The target is a GCN5-family acetyltransferase from Actinomycetes, shown here as what may be one domain of a longer protein. The binder is a nanobody, numbered sequentially along the chain.

Target: MERRTPPKVTVRPYRPEDWDAIARIHDIARLDELRCSVGLEAFLTLAETHEEEGLFDGDLWVAEADDGTGEGPQVAGFAAFADAELTWLYVDPARYRQGIGRILLGQVLSADDSARIECTVLAGNDHARALYESAGFTVVETKTGKLAGNERFAATGHVMEWHRP
Binder, the first template: QVQLQESGGGLVQAGGSLRLSCAKSGRDSRRYSMGWFRQAPGKEREFVAAISRYFGFVNYADSVKGRFTILRDKGMNTAYLQMNSLEPEDTAVYYCAAWDRDSDDIEEADFWGQGTQVTVSS

Structure prediction before any mutation:
Amino acid sequence: MERRTPPKVTVRPYRPEDWDAIARIHDIARLDELRCSVGLEAFLTLAETHEEEGLFDGDLWVAEADDGTGEGPQVAGFAAFADAELTWLYVDPARYRQGIGRILLGQVLSADDSARIECTVLAGNDHARALYESAGFTVVETKTGKLAGNERFAATGHVMEWHRP
Amino acid sequence: QVQLQESGGGLVQAGGSLRLSCAKSGRDSRRYSMGWFRQAPGKEREFVAAISRYFGFVNYADSVKGRFTILRDKGMNTAYLQMNSLEPEDTAVYYCAAWDRDSDDIEEADFWGQGTQVTVSS
Repeated sequence: MERRTPPKVTVRPYRPEDWDAIARIHDIARLDELRCSVGLEAFLTLAETHEEEGLFDGDLWVAEADDGTGEGPQVAGFAAFADAELTWLYVDPARYRQGIGRILLGQVLSADDSARIECTVLAGNDHARALYESAGFTVVETKTGKLAGNERFAATGHVMEWHRP
Repeated sequence: QVQLQESGGGLVQAGGSLRLSCAKSGRDSRRYSMGWFRQAPGKEREFVAAISRYFGFVNYADSVKGRFTILRDKGMNTAYLQMNSLEPEDTAVYYCAAWDRDSDDIEEADFWGQGTQVTVSS
């Protein structure tokens, strides 16, 4: 069970057919993120938040994993980038530790030529922060406030920057 | 290069509502944190509300919590201030402000609007 052929992971642009998959991935992974930070009471679905937070404002990349079972590639994660900012990065929790987050991040950093790229991470999401730090992002600011659209809940988050060598 | 233009001010009776708008324009397409300050005659300018481009965090002055709501459009080019249950003490010139992502200091806004008058009659 532990030893299986690693899935083949590829990254491609978003297609409208991916919506249900990325919404599912976001909603599941967001619950894990909030459990580590501000709690589940702050949860908003992708459908509730994507317009205000600009999911489609720039590049939207989708990762697919093919387990070799004959069912073909399945959406495993996504990342969005606009205006020198990595705005979204989520991986299906069932596929953690398969390098999918790093592959998506690599695509974002390689597809853009900005001298400086920004991202954000909620405090307590140590896994995502470690991923960003491993790629050379550093924390430049820490902010606390209430979440827009769900203003009963406060959160702390870090603004991180990456600089192209 | 960034210009801020307020609208929606005016005269309203106590208990009434107004919605202010602030439109960002100019060649700079970057997304900014945006917010509102106000200055009543003879008083110092005071913070009212802000919405951060980071995490979408909102902050309110204690004097307006529960009555005012800050909103923005999905492109982050327009911020709104929905003001409900207005009181005569809310009478002031309301200024839109915008912050570069690098600023922690809310009093060091990078850009300011010209201001719009809100007058609440009793």

The first template meets the target mainly through CDR2. Its Phe55 lies on target Thr120, Val121 and Leu122, while Phe57 lies on the strand residues from Lys143 to Leu147 and on Ala155 and Thr156. Binder Arg31 and Arg53 face target Glu85, and Arg53 also reaches Glu118. In CDR3, Arg101 pairs with target Glu161.

The structures are computed, not measured, and every effect reported here rests on how a structure prediction model scores the interface.

**Mutant 1: F55L**

Q: Would you expect F55L to destabilise the binder–target complex?

A: Yes, the complex is predicted to be plainly less stable, so the template stays as it is. Phe55 covers target Thr120, Val121, Leu122, Gly157 and His158. The model finds no reliable placement for Leu55. Leucine is also nonpolar, but it lacks the aromatic ring, which may be what this patch misses.

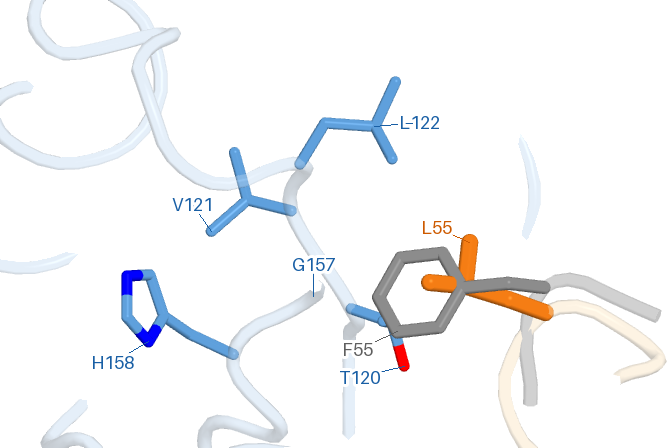
F55L in CDR2, with the old side chain gray, the new one orange, and target residues Thr120, Val121, Leu122, Gly157 and His158 blue. Each close-up shows one of several predicted models, with close polar atoms joined by dashes; the description keeps to bonds found in a majority of the models.

**Mutant 2: F57E and R101K**

Q: Do F57E and R101K together leave binding unchanged?

A: No, predicted binding goes down by a large margin, and neither mutation is kept. Phe57 packs along target Lys143 to Leu147, Ala155 and Thr156; Arg101 pairs with Glu161. The modelled pose is too uncertain to show what replaces these contacts. A charged glutamate probably suits Phe57's largely uncharged surroundings poorly, though the pair cannot be separated.

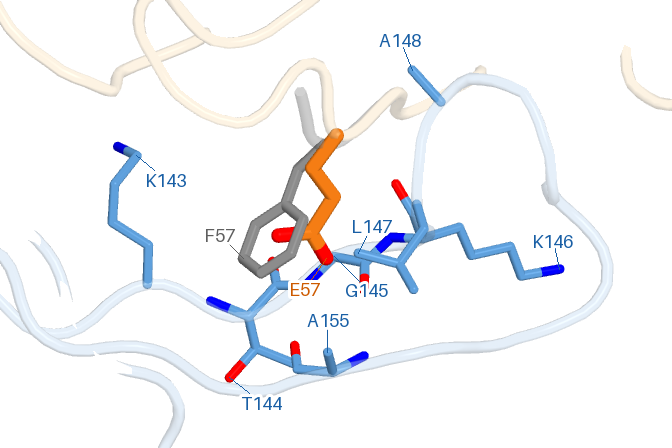
F57E laid onto the earlier design's pose, near target residues Lys143, Thr144, Gly145, Lys146, Leu147, Ala148 and Ala155.

**Mutant 3: F55R and D102L**

Q: Does the F55R, D102L variant still hold onto the target as well as before?

A: Yes, and plainly better, by prediction; both mutations enter the template. The binder shifts on the target. Arg55 now contacts Glu53, Trp88 and Tyr90, despite the like charge of target Arg30 nearby. Leu102, replacing an aspartate that had little contact, packs on Glu85, Glu118, Cys119 and Val159. Tyr54 leaves Glu118 and Lys143 for a new site around Asp57 and Asp83. Arginine's charge probably suits Glu53, but the gain belongs to the pair.

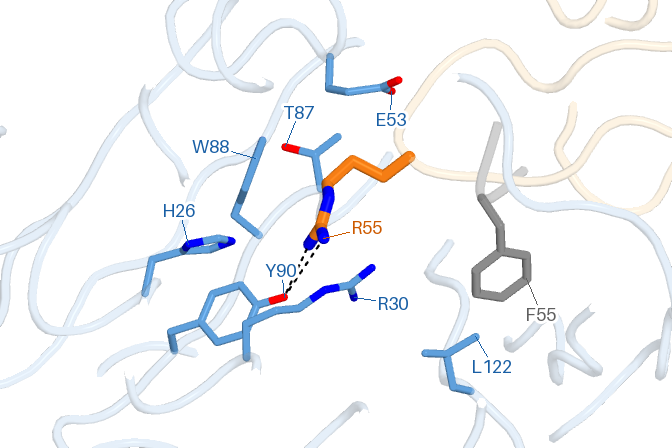
F55R in CDR2, with target residues His26, Arg30, Glu53, Thr87, Trp88, Tyr90 and Leu122.

**Mutant 4: F57Y**

Q: Is binding to the target preserved, improved, or reduced following F57Y?

A: Reduced, and by a lot, according to the prediction; Phe57 stays. In the shifted pose it packs on target Thr120, Gly145, Ala155, Thr156 and Gly157. Tyrosine keeps the ring and adds one hydroxyl, yet the model loses confidence in the pose. That extra polar group may be unwelcome here.

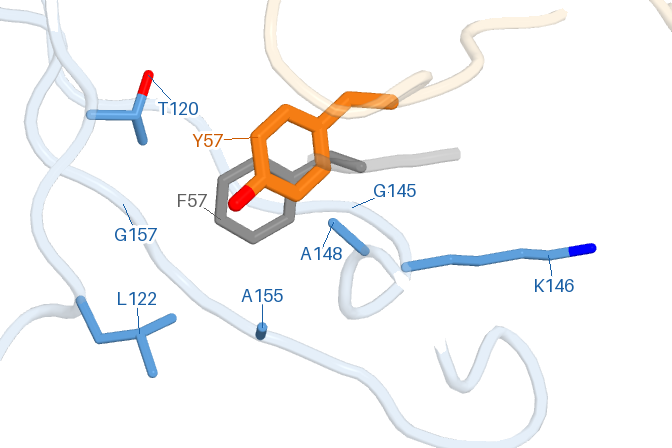
F57Y in CDR2, with target residues Thr120, Leu122, Gly145, Lys146, Ala148, Ala155 and Gly157.

**Mutant 5: Y54R and S103A**

Q: Would Y54R and S103A together make the binder better?

A: Probably not; it looks plainly worse in the prediction, and the template is unchanged. Tyr54 packs broadly, from target Gly54 to Thr87, and hydrogen-bonds to Asp57 and Asp83. Arg54 forms salt bridges with Asp57, Asp83 and Glu85 but packs only on Glu53 and Thr87. Ala103 loses serine's hydrogen bond to Glu141. Added charge pairing apparently does not repay what the two mutations remove.

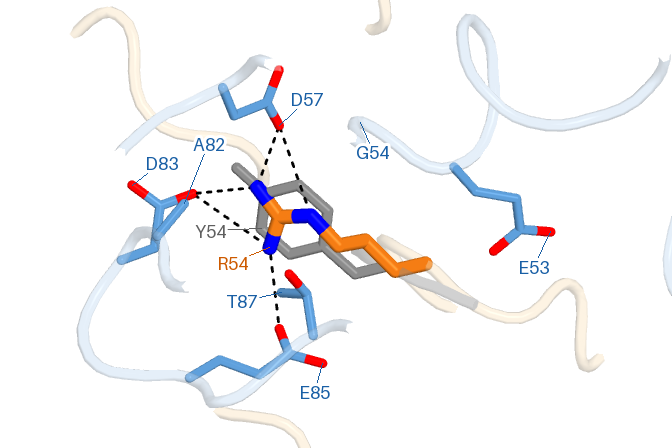
Y54R in CDR2, with target residues Glu53, Gly54, Asp57, Ala82, Asp83, Glu85 and Thr87.

**Mutant 6: L102R and S103I**

Q: Would you expect L102R with S103I to destabilise the binder–target complex?

A: Yes, a strong loss of stability is predicted, and neither mutation is carried forward. Leu102 packs on target Glu85, Glu118, Cys119 and Val159, and Ser103 hydrogen-bonds to Glu141. No dependable pose shows their replacements at work. Arginine's charge may fit poorly against Cys119 and Val159, even with acidic residues near, but isoleucine could share the blame.

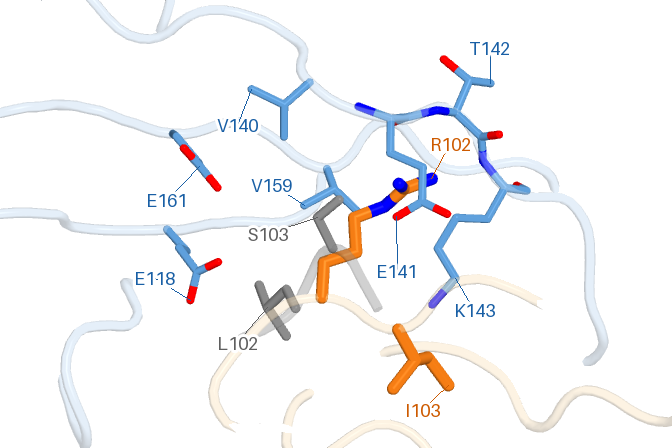
L102R and S103I laid onto the earlier design's pose, near target residues Glu118, Val140, Glu141, Thr142, Lys143, Val159 and Glu161.

**Mutant 7: F57M and L102P**

Q: Do F57M and L102P together leave binding unchanged?

A: No, predicted binding plainly goes down, and the template stays. Met57 keeps target Gly145 and Ala155 but gives up Thr120, Thr156 and Gly157. Pro102 keeps Glu118 and Val159 but gives up Glu85 and Cys119. Arg53 also loses its salt bridge with Glu118. Both new side chains are nonpolar, so reduced coverage is the likelier problem.

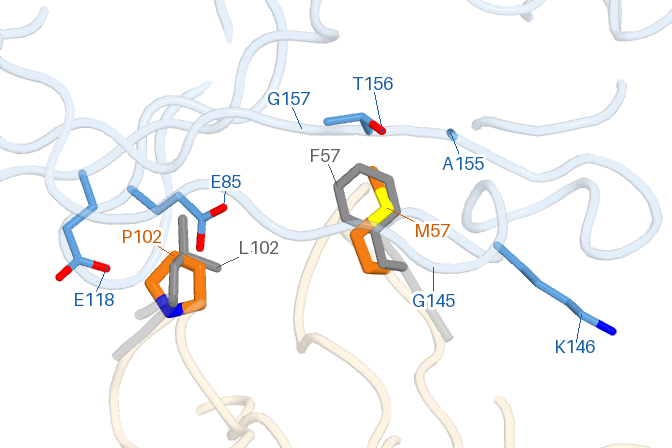
F57M and L102P, with target residues Glu85, Glu118, Gly145, Lys146, Ala155, Thr156 and Gly157.

**Mutant 8: Y54N and R55K**

Q: Does the Y54N, R55K variant still hold onto the target as well as before?

A: No, it is predicted to hold on far less well, and both mutations are dropped. Asn54 touches only target Glu85, where tyrosine reaches from Gly54 to Thr87. Lys55 still packs on Glu53 but loses Trp88 and Tyr90. Positive charge alone seems not to replace arginine here, though the smaller Asn54 may account for much of the loss.

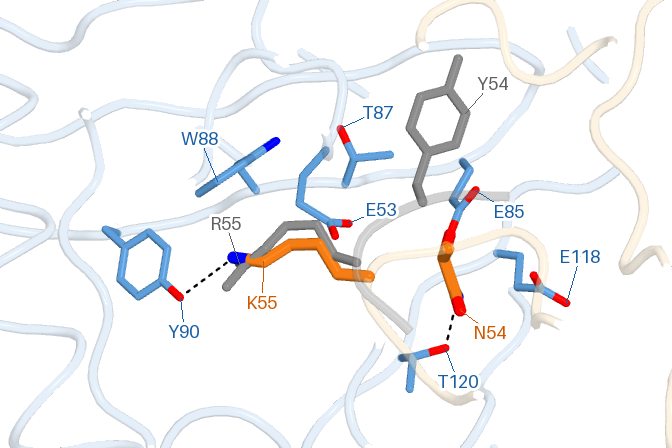
Y54N and R55K, with target residues Glu53, Glu85, Thr87, Trp88, Tyr90, Glu118 and Thr120.

**Mutant 9: Y54A and G56K**

Q: Is binding to the target preserved, improved, or reduced following Y54A and G56K?

A: Reduced, with a large predicted drop, so the template keeps Tyr54 and Gly56. Alanine removes the ring and hydroxyl that serve target Asp57, Asp83 and their neighbours. Gly56 pairs backbone to backbone with Ala148, and the model cannot place the variant well enough to show whether this survives. Alanine is probably too small at 54; lysine's share is unknown.

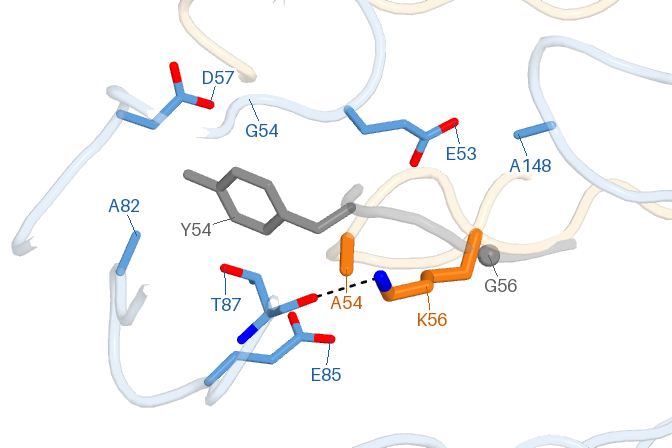
Y54A and G56K, with target residues Glu53, Gly54, Asp57, Ala82, Glu85, Thr87 and Ala148.

**Mutant 10: I51P and G56R**

Q: Would I51P and G56R together make the binder better?

A: Probably not; it looks far worse in the prediction, and neither is kept. Ile51 has no steady contact with the target, while Gly56 has its backbone pairing with target Ala148. The variant's pose is not trustworthy. A large side chain in place of glycine may crowd this spot, but proline at 51 could equally disturb the loop.

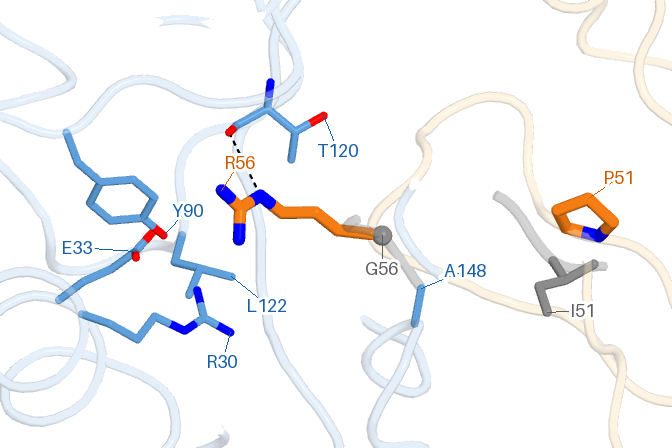
G56R and I51P, with target residues Arg30, Glu33, Tyr90, Thr120, Leu122 and Ala148.

**Mutant 11: R55Y and L102Q**

Q: Would you expect R55Y with L102Q to destabilise the binder–target complex?

A: Yes, severely, by prediction; Arg55 and Leu102 remain. Tyr55 swaps target Glu53, Trp88 and Tyr90 for Leu122. Gln102 loses leucine's packing and makes a backbone hydrogen bond to Lys143 instead of Glu118. Uncharged tyrosine cannot pair with Glu53, which may matter, but the two mutations are not separated.

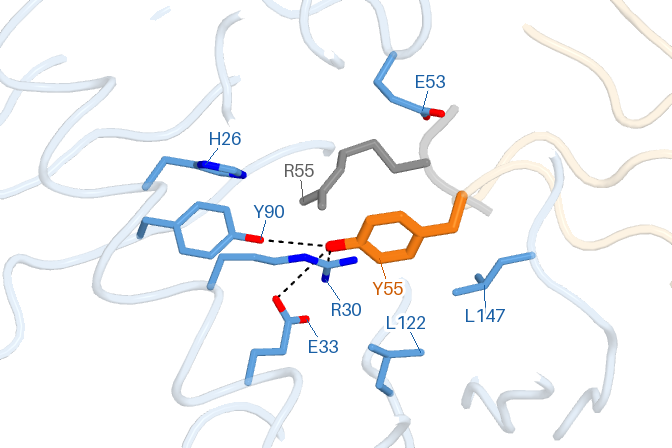
R55Y in CDR2, with target residues His26, Arg30, Glu33, Glu53, Tyr90, Leu122 and Leu147.

**Mutant 12: I106E**

Q: Does I106E leave binding unchanged?

A: No, predicted binding plainly goes up, and I106E joins the template. Neither Ile106 nor Glu106 has a steady contact with the target, and Asp104 even loses its backbone hydrogen bond to Glu141. The contacts do not explain the gain.

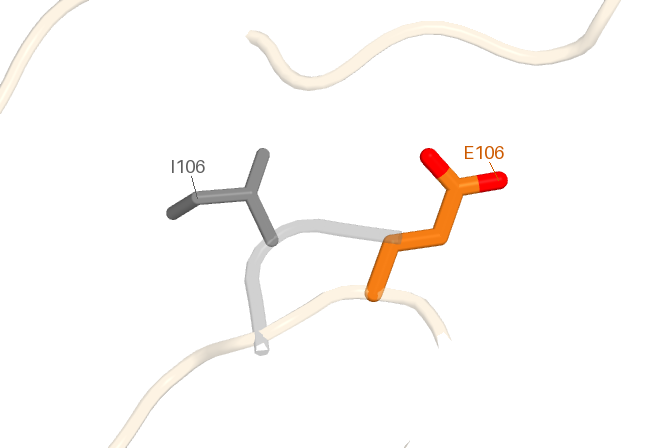
I106E in CDR3, where no target residue is close enough to be drawn.

**Mutant 13: D104L**

Q: Does the D104L variant still hold onto the target as well as before?

A: Yes, about equally well, by prediction, and the template keeps Asp104. The aspartate pairs with target Lys143 but sits near like-charged Glu141. Leu104 has only slight contact with Lys143. Losing an attraction and a repulsion together may roughly balance.

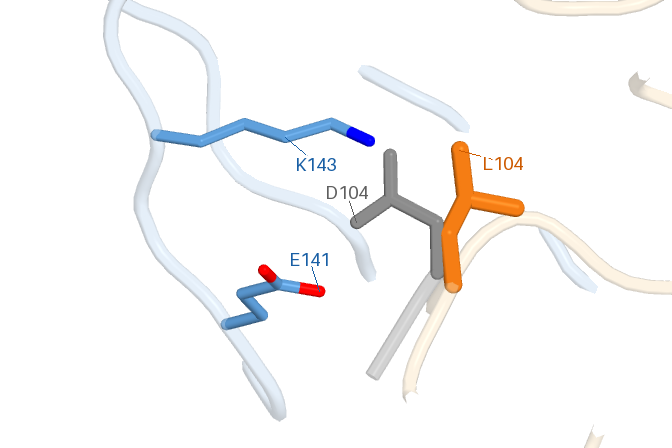
D104L in CDR3, with target residues Glu141 and Lys143.

**Mutant 14: S52G and W99F**

Q: Is binding to the target preserved, improved, or reduced following S52G and W99F?

A: Preserved, or nearly so, in the prediction; the template does not change. Ser52 has only a marginal contact with target Lys143, and Trp99 has no steady one. Arg31 loses its links to Glu52, Asp57 and Asp83, while Arg30 picks up Asp57. This exchange between two positively charged neighbours may help keep the balance.

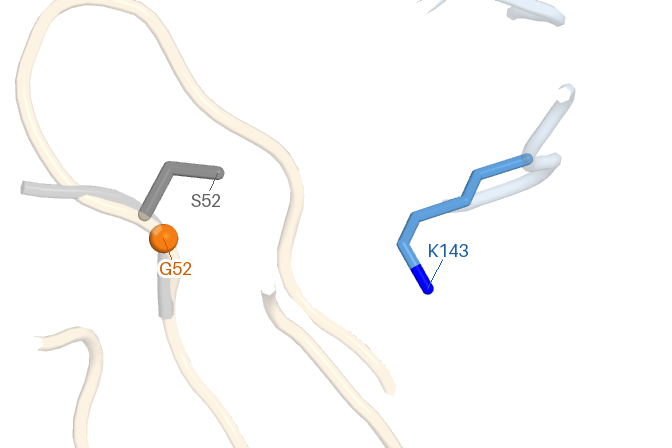
S52G in CDR2, with target residue Lys143.

**Mutant 15: R30E and N59V**

Q: Would R30E and N59V together make the binder better?

A: Probably not; it looks plainly worse in the prediction, and neither mutation is adopted. Arg30 forms a salt bridge with target Asp83; Glu30 puts a like charge there instead. Residue 59 stays at the margin of Lys143, Thr144 and Gly145 either way. Charge repulsion at Asp83 is the likelier cause, though N59V is not tested alone.

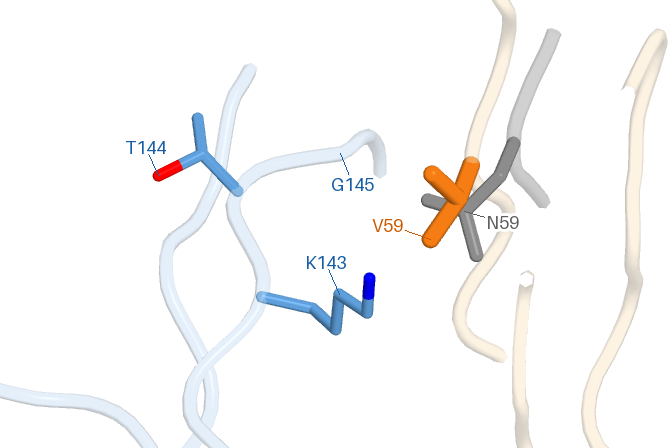
N59V in CDR2, with target residues Lys143, Thr144 and Gly145.

**Mutant 16: L102P**

Q: Would you expect L102P to destabilise the binder–target complex?

A: Yes, the complex is predicted to be plainly less stable, and Leu102 stays. Here the mutation stands alone. Pro102 loses the packing on target Glu85, Glu118, Cys119 and Val159, and its backbone hydrogen bond goes to Lys143 rather than Glu118. Proline is nonpolar too, so the lost coverage probably matters more than polarity.

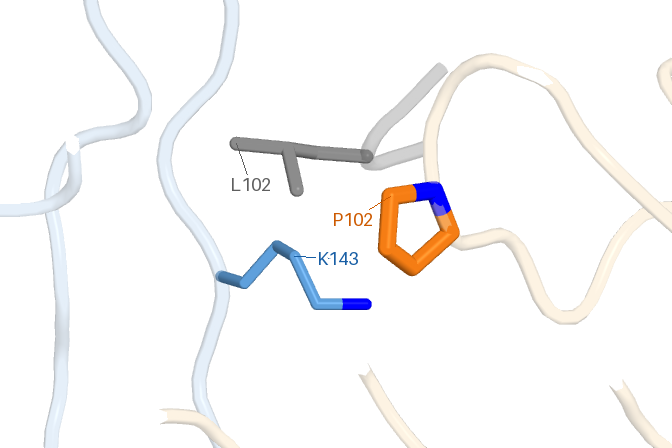
L102P in CDR3, with the old binder laid onto the new pose, near target residue Lys143.

**Mutant 17: S52G**

Q: Does S52G leave binding unchanged?

A: No, predicted binding plainly goes down, and Ser52 stays. Only a marginal contact with target Lys143 disappears, and Met76 gains packing on Glu52. The contacts do not explain the drop, nor why S52G with W99F comes out about even.

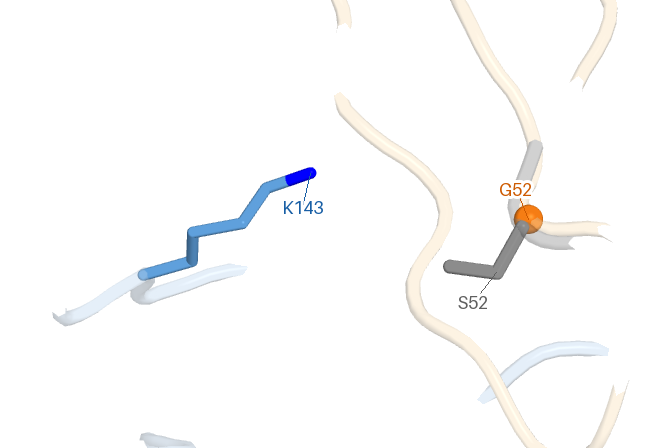
S52G in CDR2, with target residue Lys143.

**The resulting design**

The best design carries F55R, D102L and I106E, and is predicted to bind far better than the first template. The model is moderately confident in its interface.

Final binder: QVQLQESGGGLVQAGGSLRLSCAKSGRDSRRYSMGWFRQAPGKEREFVAAISRYRGFVNYADSVKGRFTILRDKGMNTAYLQMNSLEPEDTAVYYCAAWDRLSDDEEEADFWGQGTQVTVSS

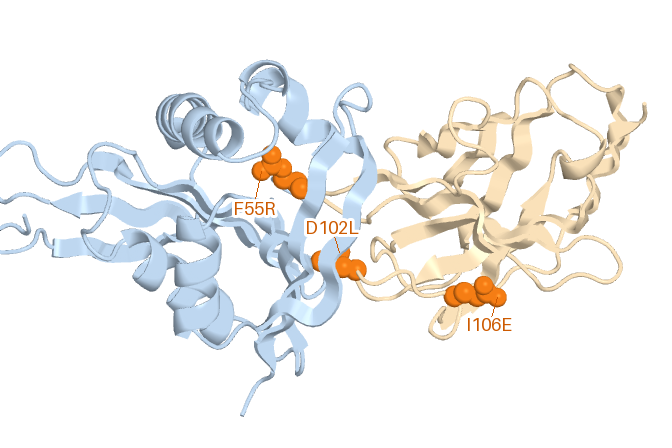
The whole final complex, with the target pale blue, the binder pale orange, and the side chains that differ from the start shown as orange spheres.

**What this target wants from a binder**

The predictions favor a phenylalanine at 57, against target Thr120, Gly145 and Ala155 to Gly157; even tyrosine, tried alone, costs a great deal. At 102 they favor leucine against Glu85, Glu118, Cys119 and Val159. Proline alone does worse there, and arginine and glutamine fail in pairs.

Arginine at 55 suits Glu53, Trp88 and Tyr90 in the shifted pose, though it arrives together with D102L, and lysine and tyrosine are tested only in pairs. Tyrosine at 54 looks valuable beside Asp57 and Asp83, and glycine at 56 beside Ala148, again on paired evidence. Near Asp83, a positive charge at 30 looks better than a negative one.

Position 104 tolerates leucine. The benefit of glutamate at 106 and the cost of glycine at 52 remain unexplained. Best avoided are charge or added polarity at 57, loss of leucine's coverage at 102, and small side chains at 54.